The target is a Mycobacterium pyridoxamine 5'-phosphate oxidase N-terminal domain-containing protein: MGEFDPKLRFAQSPVARLATSTPDGTPHLVPVVFALGARRPAEATGADVIYTAVDAKRKTTQRLRRLANLEHNPRASVLVDSYADDWTQLWWVRADGVAAIHRDGEVMRAAYRLLRAKYTQYQSVPLNGPVIAIAVQRWASRHA

The starting antibody Fv, numbered sequentially along each chain, with H: and L: marking heavy and light residues and target residues left unprefixed: VH: QVQLQESGPGLVKPSETLSLTCTVSGFSIRYYEWHWVRQAPGKGLEWLGVILHNGGALYNTPFTSRLTISVDTSKNQFSLKLSSVTAADTAVYYCARLQFEDGDHWGQGTLVTVSS VL: EIVLTQSPDFQSVTPKEKVTITCRASQSVSNDLHWYQQKPDQSPKLLIKHASKLDSGIPSRFSGSGSGTDFTLTINSLEAEDAATYYCQQSDGAVDTFGQGTKLEIK

Folding the sequences together gives this model.
């Protein structure tokens, strides 16, 4: 009997908050669209991967900052949550992990497919930026 | 060794639903991407769509209203349903894993004829 | 939709010749262009991936080149077993597409 399934709630959420750090340790937090995938057999066992594309459209400075942060410190956290006025229905799920940036290759192409399948807008809006792949090391959640 | 095998009826009546299943052995379908491709007699290859390991799917534009691809992880299978078929849907249907870092794997193909 | 146009549609060739098949994309597909061989009554078989990378087990007489919109498959010193239909395929967009095919026959 599955009552609360944190990974399913995370995967179905349309928007997450991505936390990164600047080189001097300043927190940086932005909304992202994302897709949750399974780890490929040759890469590792048992780990989930969160994919998000860096949308270069309209925000070049923000794109560079996000990537620079992760190139300096690859540790990242991704949070989804749900608010309702009935506070017994509140929940959140956070993934903590290590990011890798893909500018070409099969990981990037697979991430694009996952994103296009989750967000129909990506079937018409170009995906042409780097992909951040976050290998999840820890899941944390809370619900009432 | 990874093997893919298509199965399903070889004859479908016009306006009905074409339904095929691809059984995968030697590899878990919970990974990678799983494609359907067809080839009308004497014609070229036509990509139909792909189902991803998380259950998301992408479809070729002409088929978005008629085509459903699904996965059954417990049976290690993925399936195709194409509704409202006509004679133009007569083709050999292939299932495939096209994960280029590990090469390609295709089923043998199955002919489906749409006829009264 | 990205349209792939192959040339030629058909070519009759002599063994030992160098054969060149082209594929032109209607818009850039970067290097997301792949080549397949299909013999009669058989499933397709991948030859070249990502424009120029030879798939495992494929003879070195096959090679691929190009990027963006113009791509070439080359068979150096054609062998009789290379009689087949060749397809290019792009995987750059939301929708994959195949070229119309190029049939090679041995003369």
């Amino acid at each position: 009997m599955g009552e609360f399934d944190p990974k399913l709630r995370f995967a179905q959420s349309p928007v997450a908050r991505l936390a990164t750090s600047t080189p001097d340790g300043t927190p940086h937090l932005v909304p992202v669209v994302f897709a949750l995938g399974a780890r490929r057999p040759a890469e590792a066992t048992g780990a989930d991967v969160i994919y998000t594309a860096v949308d270069a459209k309209r925000k070049t400075t923000q794109r560079l900052r996000r990537l620079a942060n992760l190139e300096h410190n690859p540790r990242a956290s991704v949070l989804v949550d749900s608010y309702a006025d009935d506070w017994t229905q509140l929940w959140w799920v956070r993934a903590d992990g290590v990011a890798a940036i893909h500018r070409d290759g099969e990981v990037m192409r697979a991430a694009y497919r996952l994103l296009r399948a989750k967000y129909t807008q990506y079937q018409s809006v170009p995906l042409n930026g780097p992909v951040i792949a976050i290998a999840v090391q820890r899941w944390a959640s809370r619900h009432a | 060794q990874v093997q893919l095998q298509e199965s399903g009826p070889g004859l479908v009546k016009p306006s009905e639903t074409l339904s095929l299943t691809c059984t995968v052995s030697g590899f878990s379908i919970r990974y990678y991407e799983w494609h359907w491709v067809r080839q009308a007699p004497g014609k070229g290859l036509e990509w139909l769509g792909v189902i991803l390991h998380n259950g998301g799917a992408l479809y070729n534009t002409p088929f978005t209203s008629r085509l459903t691809i699904s996965v059954d992880t417990s049976k290690n299978q993925f399936s195709l349903k194409l509704s409202s078929v006509t004679a133009a849907d007569t083709a050999v249907y292939y299932c495939a894993r096209l994960q280029f870092e590990d090469g390609d794997h295709w089923g043998q193909g199955t002919l489906v004829t749409v006829s009264s | 939709e990205i349209v792939l146009t192959q040339s030629p549609d058909f070519q009759s060739v002599t063994p030992k010749e160098k054969v060149t098949i082209t594929c032109r994309a209607s818009q850039s597909v970067s290097n997301d262009l792949h080549w397949y061989q299909q013999k009669p009554d058989q499933s397709p078989k991948l030859l070249i991936k990502h424009a120029s990378k030879l798939d495992s087990g494929i003879p070195s007489r096959f090679s691929g080149s190009g990027s963006g919109t113009d791509f070439t498959l080359t068979i150096n010193s054609l062998e009789a077993e290379d009689a087949a239909t060749y397809y290019c395929q792009q995987s750059d967009g939301a929708v994959d597409t195949f070229g119309q095919g190029t049939k090679l026959e041995i003369k």

All structures and binding outcomes here come from computer prediction, not from measurement.

Imagine a design that differs from the starting antibody only by H:L52R. How would its affinity compare?

Predicted affinity is far lower, so the starting antibody stays the current lead. In CDR-H2, H:L52 rests against R113 and L114 on a target helix, and with arginine no reliable binding arrangement emerges. A long, positive side chain probably suits neither neighbour.

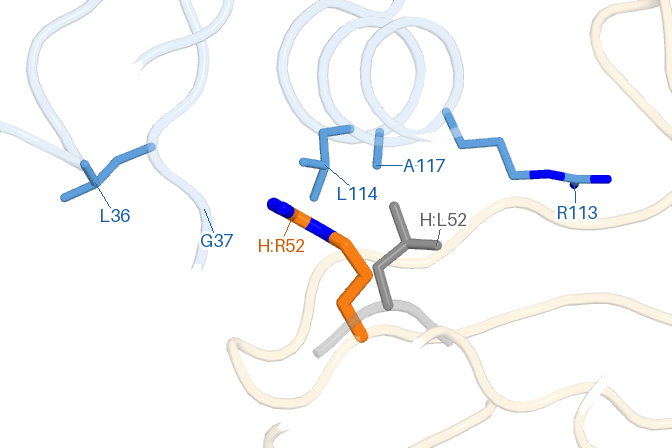
H:L52R overlaid on the earlier pose near R113, L114 and A117, with the old side chain gray, the new one orange and target residues blue. Dashes in these pictures mark polar contacts in a single prediction; only those that persist from model to model count as bonds in the text.

Does L:G93K retain, exceed or fall short of the current lead's binding?

It is predicted to fall far short. The backbone of L:G93 in CDR-L3 hydrogen-bonds to R116, whereas the lysine design cannot be placed with certainty. Lysine may repel R116 or distort a turn that needs glycine's flexibility.

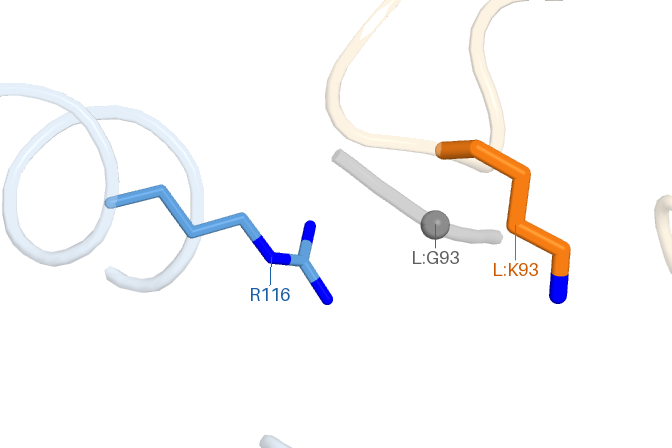
L:G93K beside R116.

If H:Y32E were the only difference from the current lead, would binding remain the same?

No, it is expected to drop sharply. H:Y32 in CDR-H1 lies against the target loop at R40 and P41, and the substitution leaves the complex poorly defined. Glutamate could in principle pair with R40, but apparently cannot replace the ring's broad surface.

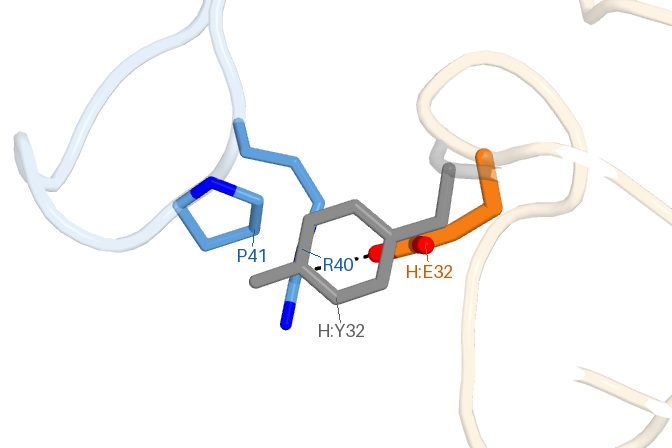
H:Y32E with R40 and P41.

Where does H:N54I belong: stronger binder, weaker binder or no change?

It is a much weaker binder in the prediction. H:N54 in CDR-H2 touches L114, and no dependable pose is found with isoleucine. Despite that hydrophobic neighbour, the loop may need asparagine's polarity or its tolerance of tight turns.

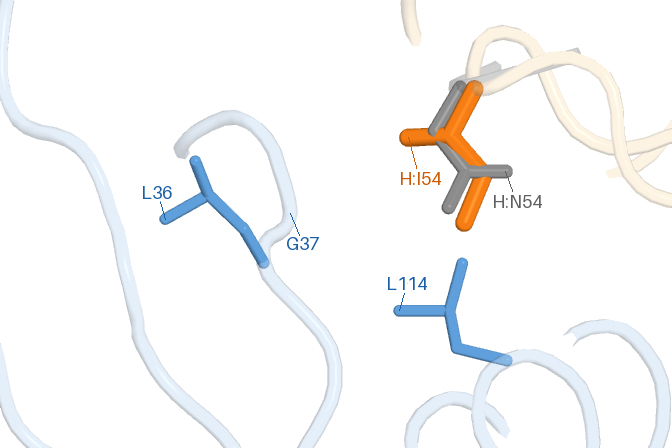
H:N54I overlaid on the earlier pose near L36, G37 and L114.

What verdict would you give H:F27Y, H:G56V and L:H50D together?

Strongly unfavourable, as modelled, and the starting antibody still leads. Beforehand, H:F27 in CDR-H1 contacts P41, H:G56 in CDR-H2 grazes A117, and L:H50 in CDR-L2 hydrogen-bonds to E106 while touching R109. Afterwards the pose is uncertain. Aspartate may repel E106, but no substitution can be blamed individually.

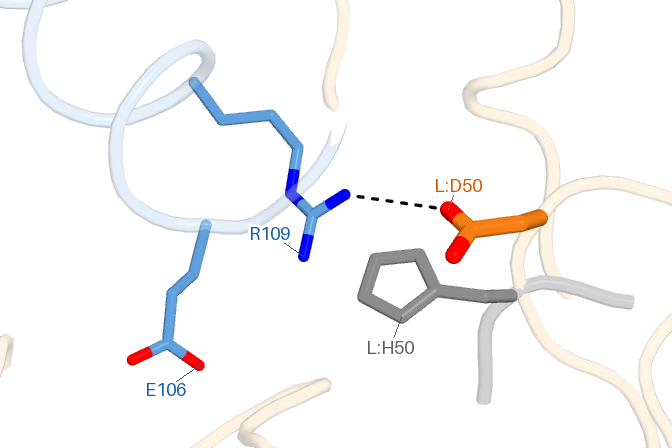
L:H50D with E106 and R109.

Suppose the current lead changes only by L:D32Y. How would its affinity compare?

Predicted affinity is higher, and this design becomes the current lead. In CDR-L1, L:D32 forms a salt bridge with R109. Tyrosine instead lies against G105 and R109 and hydrogen-bonds to the G105 backbone, while H:E33 gains a salt bridge to R109. The added surface, with R109 still paired, may outweigh the contacts lost by H:Y32 and L:N31.

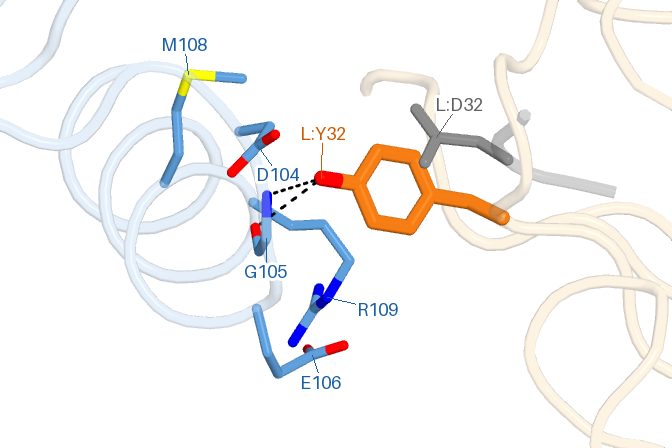
L:D32Y among D104, G105, E106, M108 and R109.

Would H:L58I match the current lead's binding, exceed it or fall short?

Computed binding falls far short, so leucine stays. Either side chain at this CDR-H2 position meets R113, R116 and A117 along the helix, so the contacts do not explain the loss. Branching nearer the backbone may fit less well.

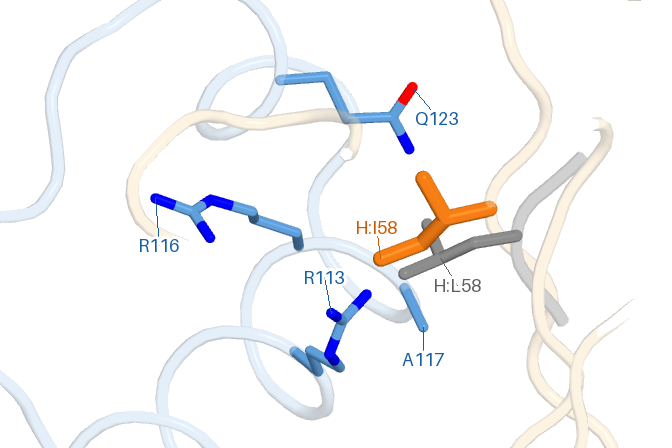
L58I of the heavy chain with R113, R116, A117 and Q123.

If H:N54W, H:F100W and H:E101W were the only differences from the current lead, would binding stay the same?

No, it is predicted to decrease, and none is kept. The pose shifts as H:W54 leaves L114 for A11 and K118. In CDR-H3, H:W100 loses the phenylalanine's contact with R40, and H:W101 touches R40 without the former salt bridge. The combined bulk may displace the antibody, though the separate effects are unknown.

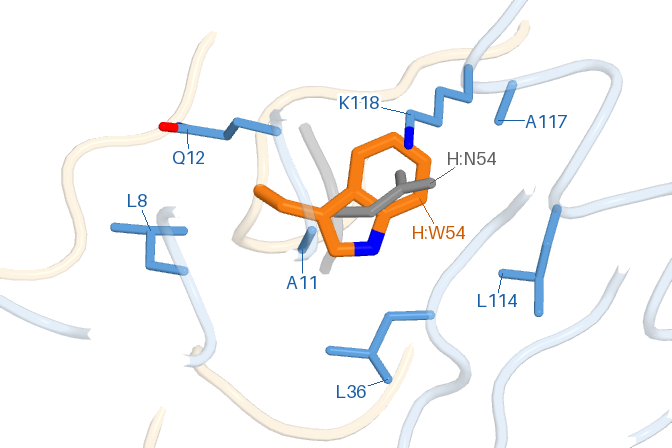
H:N54W near A11, L114 and K118, with the old binder overlaid on the new pose.

How would you sort H:L58W: stronger binder, weaker binder or no change?

It is modelled as a far weaker binder and is dropped. Leucine's seat against R113, R116 and A117 gives way to an unresolved complex. Since isoleucine also fares badly, this position seems to need leucine's shape as well as its hydrophobicity.

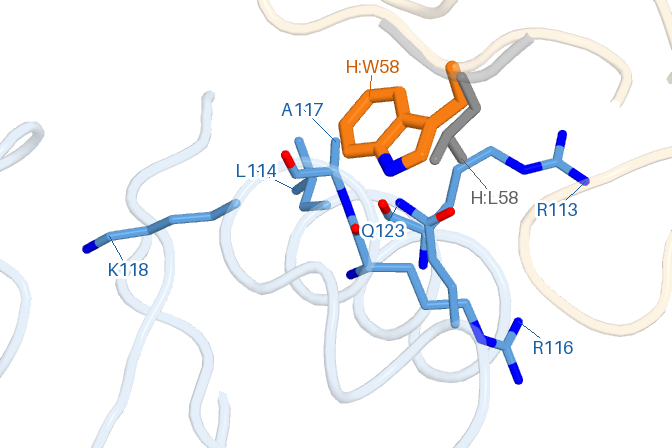
H:L58W overlaid on the earlier pose near R113, R116 and A117.

What is the verdict on combining H:H53N, H:E101D and L:S30K?

Favourable: predicted binding goes up, and all three join the current lead. In CDR-H2, H:N53 keeps histidine's hydrogen bond to the A38 backbone but sheds its packing against G37, A38 and L114. In CDR-H3, H:D101 loses the R40 salt bridge in this structure and only brushes E106. In CDR-L1, where serine has no lasting contact, L:K30 reaches N128 and hydrogen-bonds to it, and nearby L:Y32 adds contact with M108. Lysine's reach may help, but the gain belongs to the set.

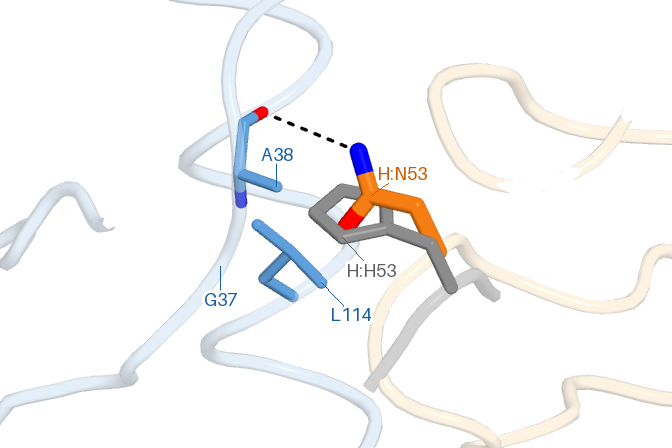
H:H53N with G37, A38 and L114.

Picture H:N54I as the only change to this new lead. How would affinity compare?

Expected affinity is lower, so asparagine stays. Isoleucine touches L36 instead of L114, and neighbouring H:N53 loses its hydrogen bond to the A38 backbone. This suggests that a branched, nonpolar residue disturbs how CDR-H2 meets the target strand.

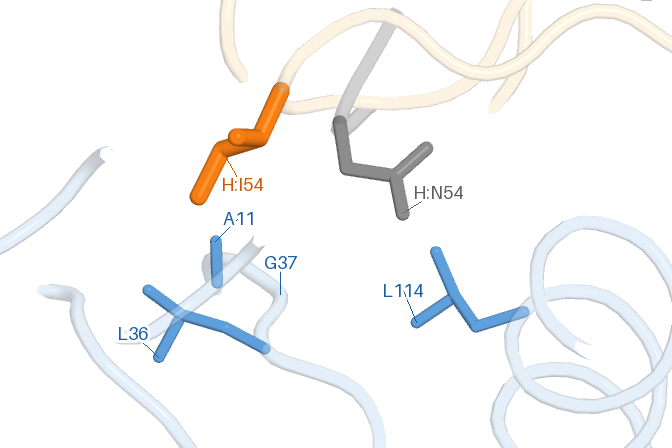
H:N54I with A11, L36, G37 and L114.

Does H:A57T retain the current lead's binding, exceed it or fall short?

It exceeds it in the prediction and becomes the current lead. Alanine and threonine at this CDR-H2 position both just skim A117, but H:N54 gains a hydrogen bond to the L36 backbone. The benefit may therefore be indirect, through the shape of the loop.

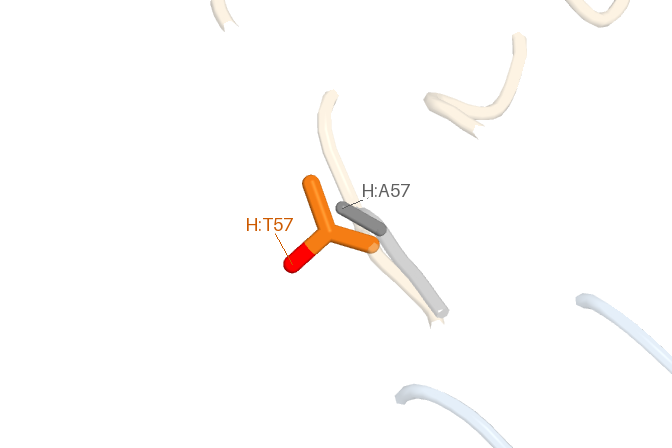
H:A57T, with no target residue near enough to draw.

With H:D101E, L:K30R and L:D92G as the only differences, would binding remain the same?

Yes, computed binding is about the same, and the current lead stands. H:D101, which now pairs with R40 and touches E106, passes both roles to glutamate. L:R30 trades lysine's hydrogen bonds to L127 and N128 for one to the R103 backbone, plus contact with M108. In CDR-L3, L:G92 preserves a backbone hydrogen bond to R116, which needs no side chain.

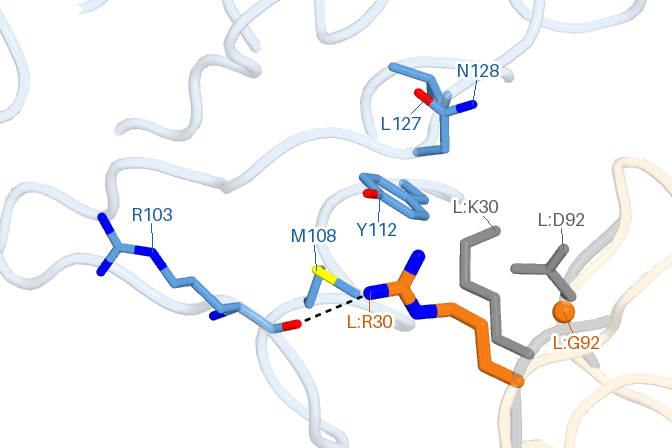
L:K30R and L:D92G with R103, M108, Y112, L127 and N128.

Which bin fits H:Q99N: stronger binder, weaker binder or no change?

No appreciable change is predicted, and glutamine stays. H:Q99 in CDR-H3 sits at the fringe of R40, E106 and R109, while the shorter asparagine makes no consistent contact. Some contacts rearrange elsewhere, but this side chain seems to contribute little.

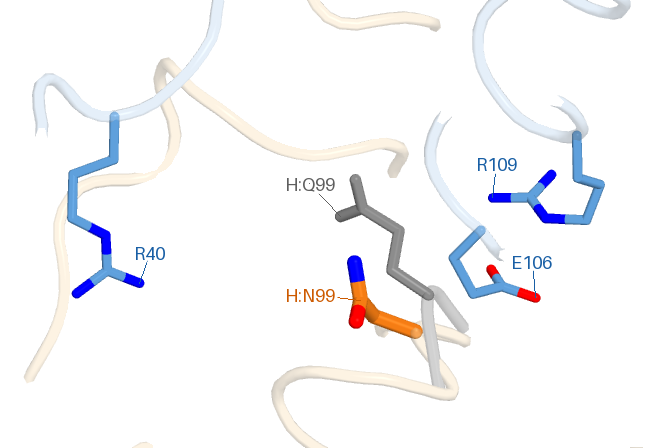
H:Q99N with R40, E106 and R109.

How would you judge H:G103E, L:K30R and L:Y32D together?

Neutral: modelled binding is roughly flat, and the current lead is kept. Heavy-chain position 103 has no stable target contact either way. L:R30 loses the bonds to L127 and N128 and sits near the like-charged R109. L:D32 gives up G105 and M108 but regains its salt bridge to R109, while H:E33 loses its own and L:D96 loses one to R113. The contacts do not readily explain the tie, which suggests that tyrosine's advantage depends on its surroundings.

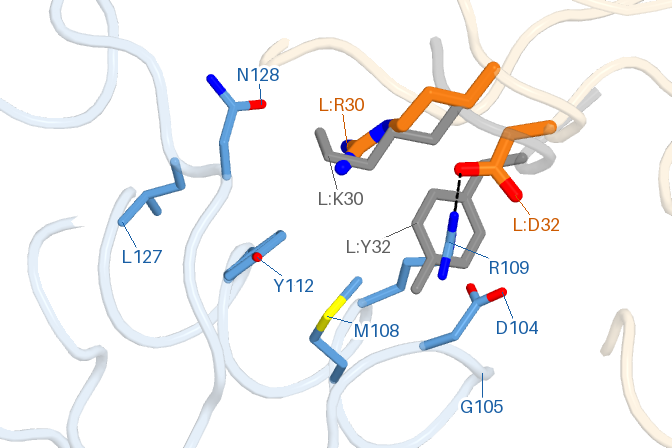
L:K30R and L:Y32D with G105, M108, R109, L127 and N128.

The best design overall carries H:H53N, H:A57T, H:E101D, L:S30K and L:D32Y, and is predicted to bind far better than the start: VH: QVQLQESGPGLVKPSETLSLTCTVSGFSIRYYEWHWVRQAPGKGLEWLGVILNNGGTLYNTPFTSRLTISVDTSKNQFSLKLSSVTAADTAVYYCARLQFDDGDHWGQGTLVTVSS VL: EIVLTQSPDFQSVTPKEKVTITCRASQSVKNYLHWYQQKPDQSPKLLIKHASKLDSGIPSRFSGSGSGTDFTLTINSLEAEDAATYYCQQSDGAVDTFGQGTKLEIK

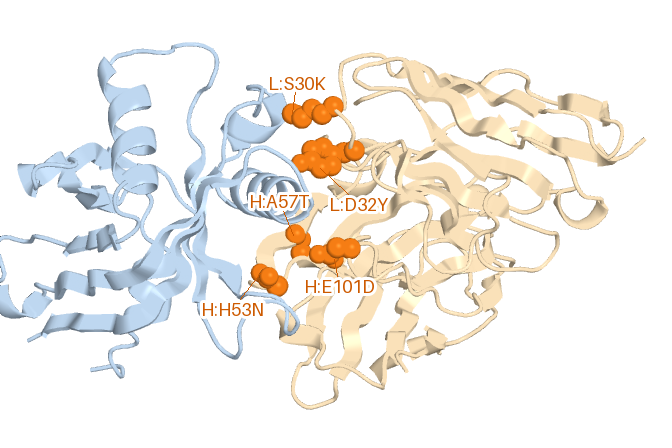
The whole final complex, with the target pale blue, the binder pale orange and the side chains changed from the start as orange spheres.

What, then, does this target want from a binder?

The predictions favour acidic side chains and backbone hydrogen bonds facing its arginine-rich helix. H:E33 pairs with R109 and R113, L:D96 pairs with R113, and the backbone from L:S91 to L:G93 engages R113 and R116. H:L52 and H:L58 supply nonpolar packing, and leucine beats each replacement tried there. Along the target strand, the small amides H:N53 and H:N54 bond to the backbone of A38 and L36, perhaps aided by H:T57.

At the edges, they favour an aromatic ring at H:Y32 against R40 and P41, with an acid at H:D101 near R40, where glutamate also appears acceptable. L:Y32 covers G105, M108 and R109 and helps as a single substitution, although one combination does as well without it. L:K30 reaches L127 and N128, but its separate value is untested.

The predictions argue against positive charge at H:L52 or L:G93, glutamate at H:Y32, and isoleucine at H:N54. Even the conservative-looking H:L58I carries a large predicted cost, so shape seems to matter alongside chemistry.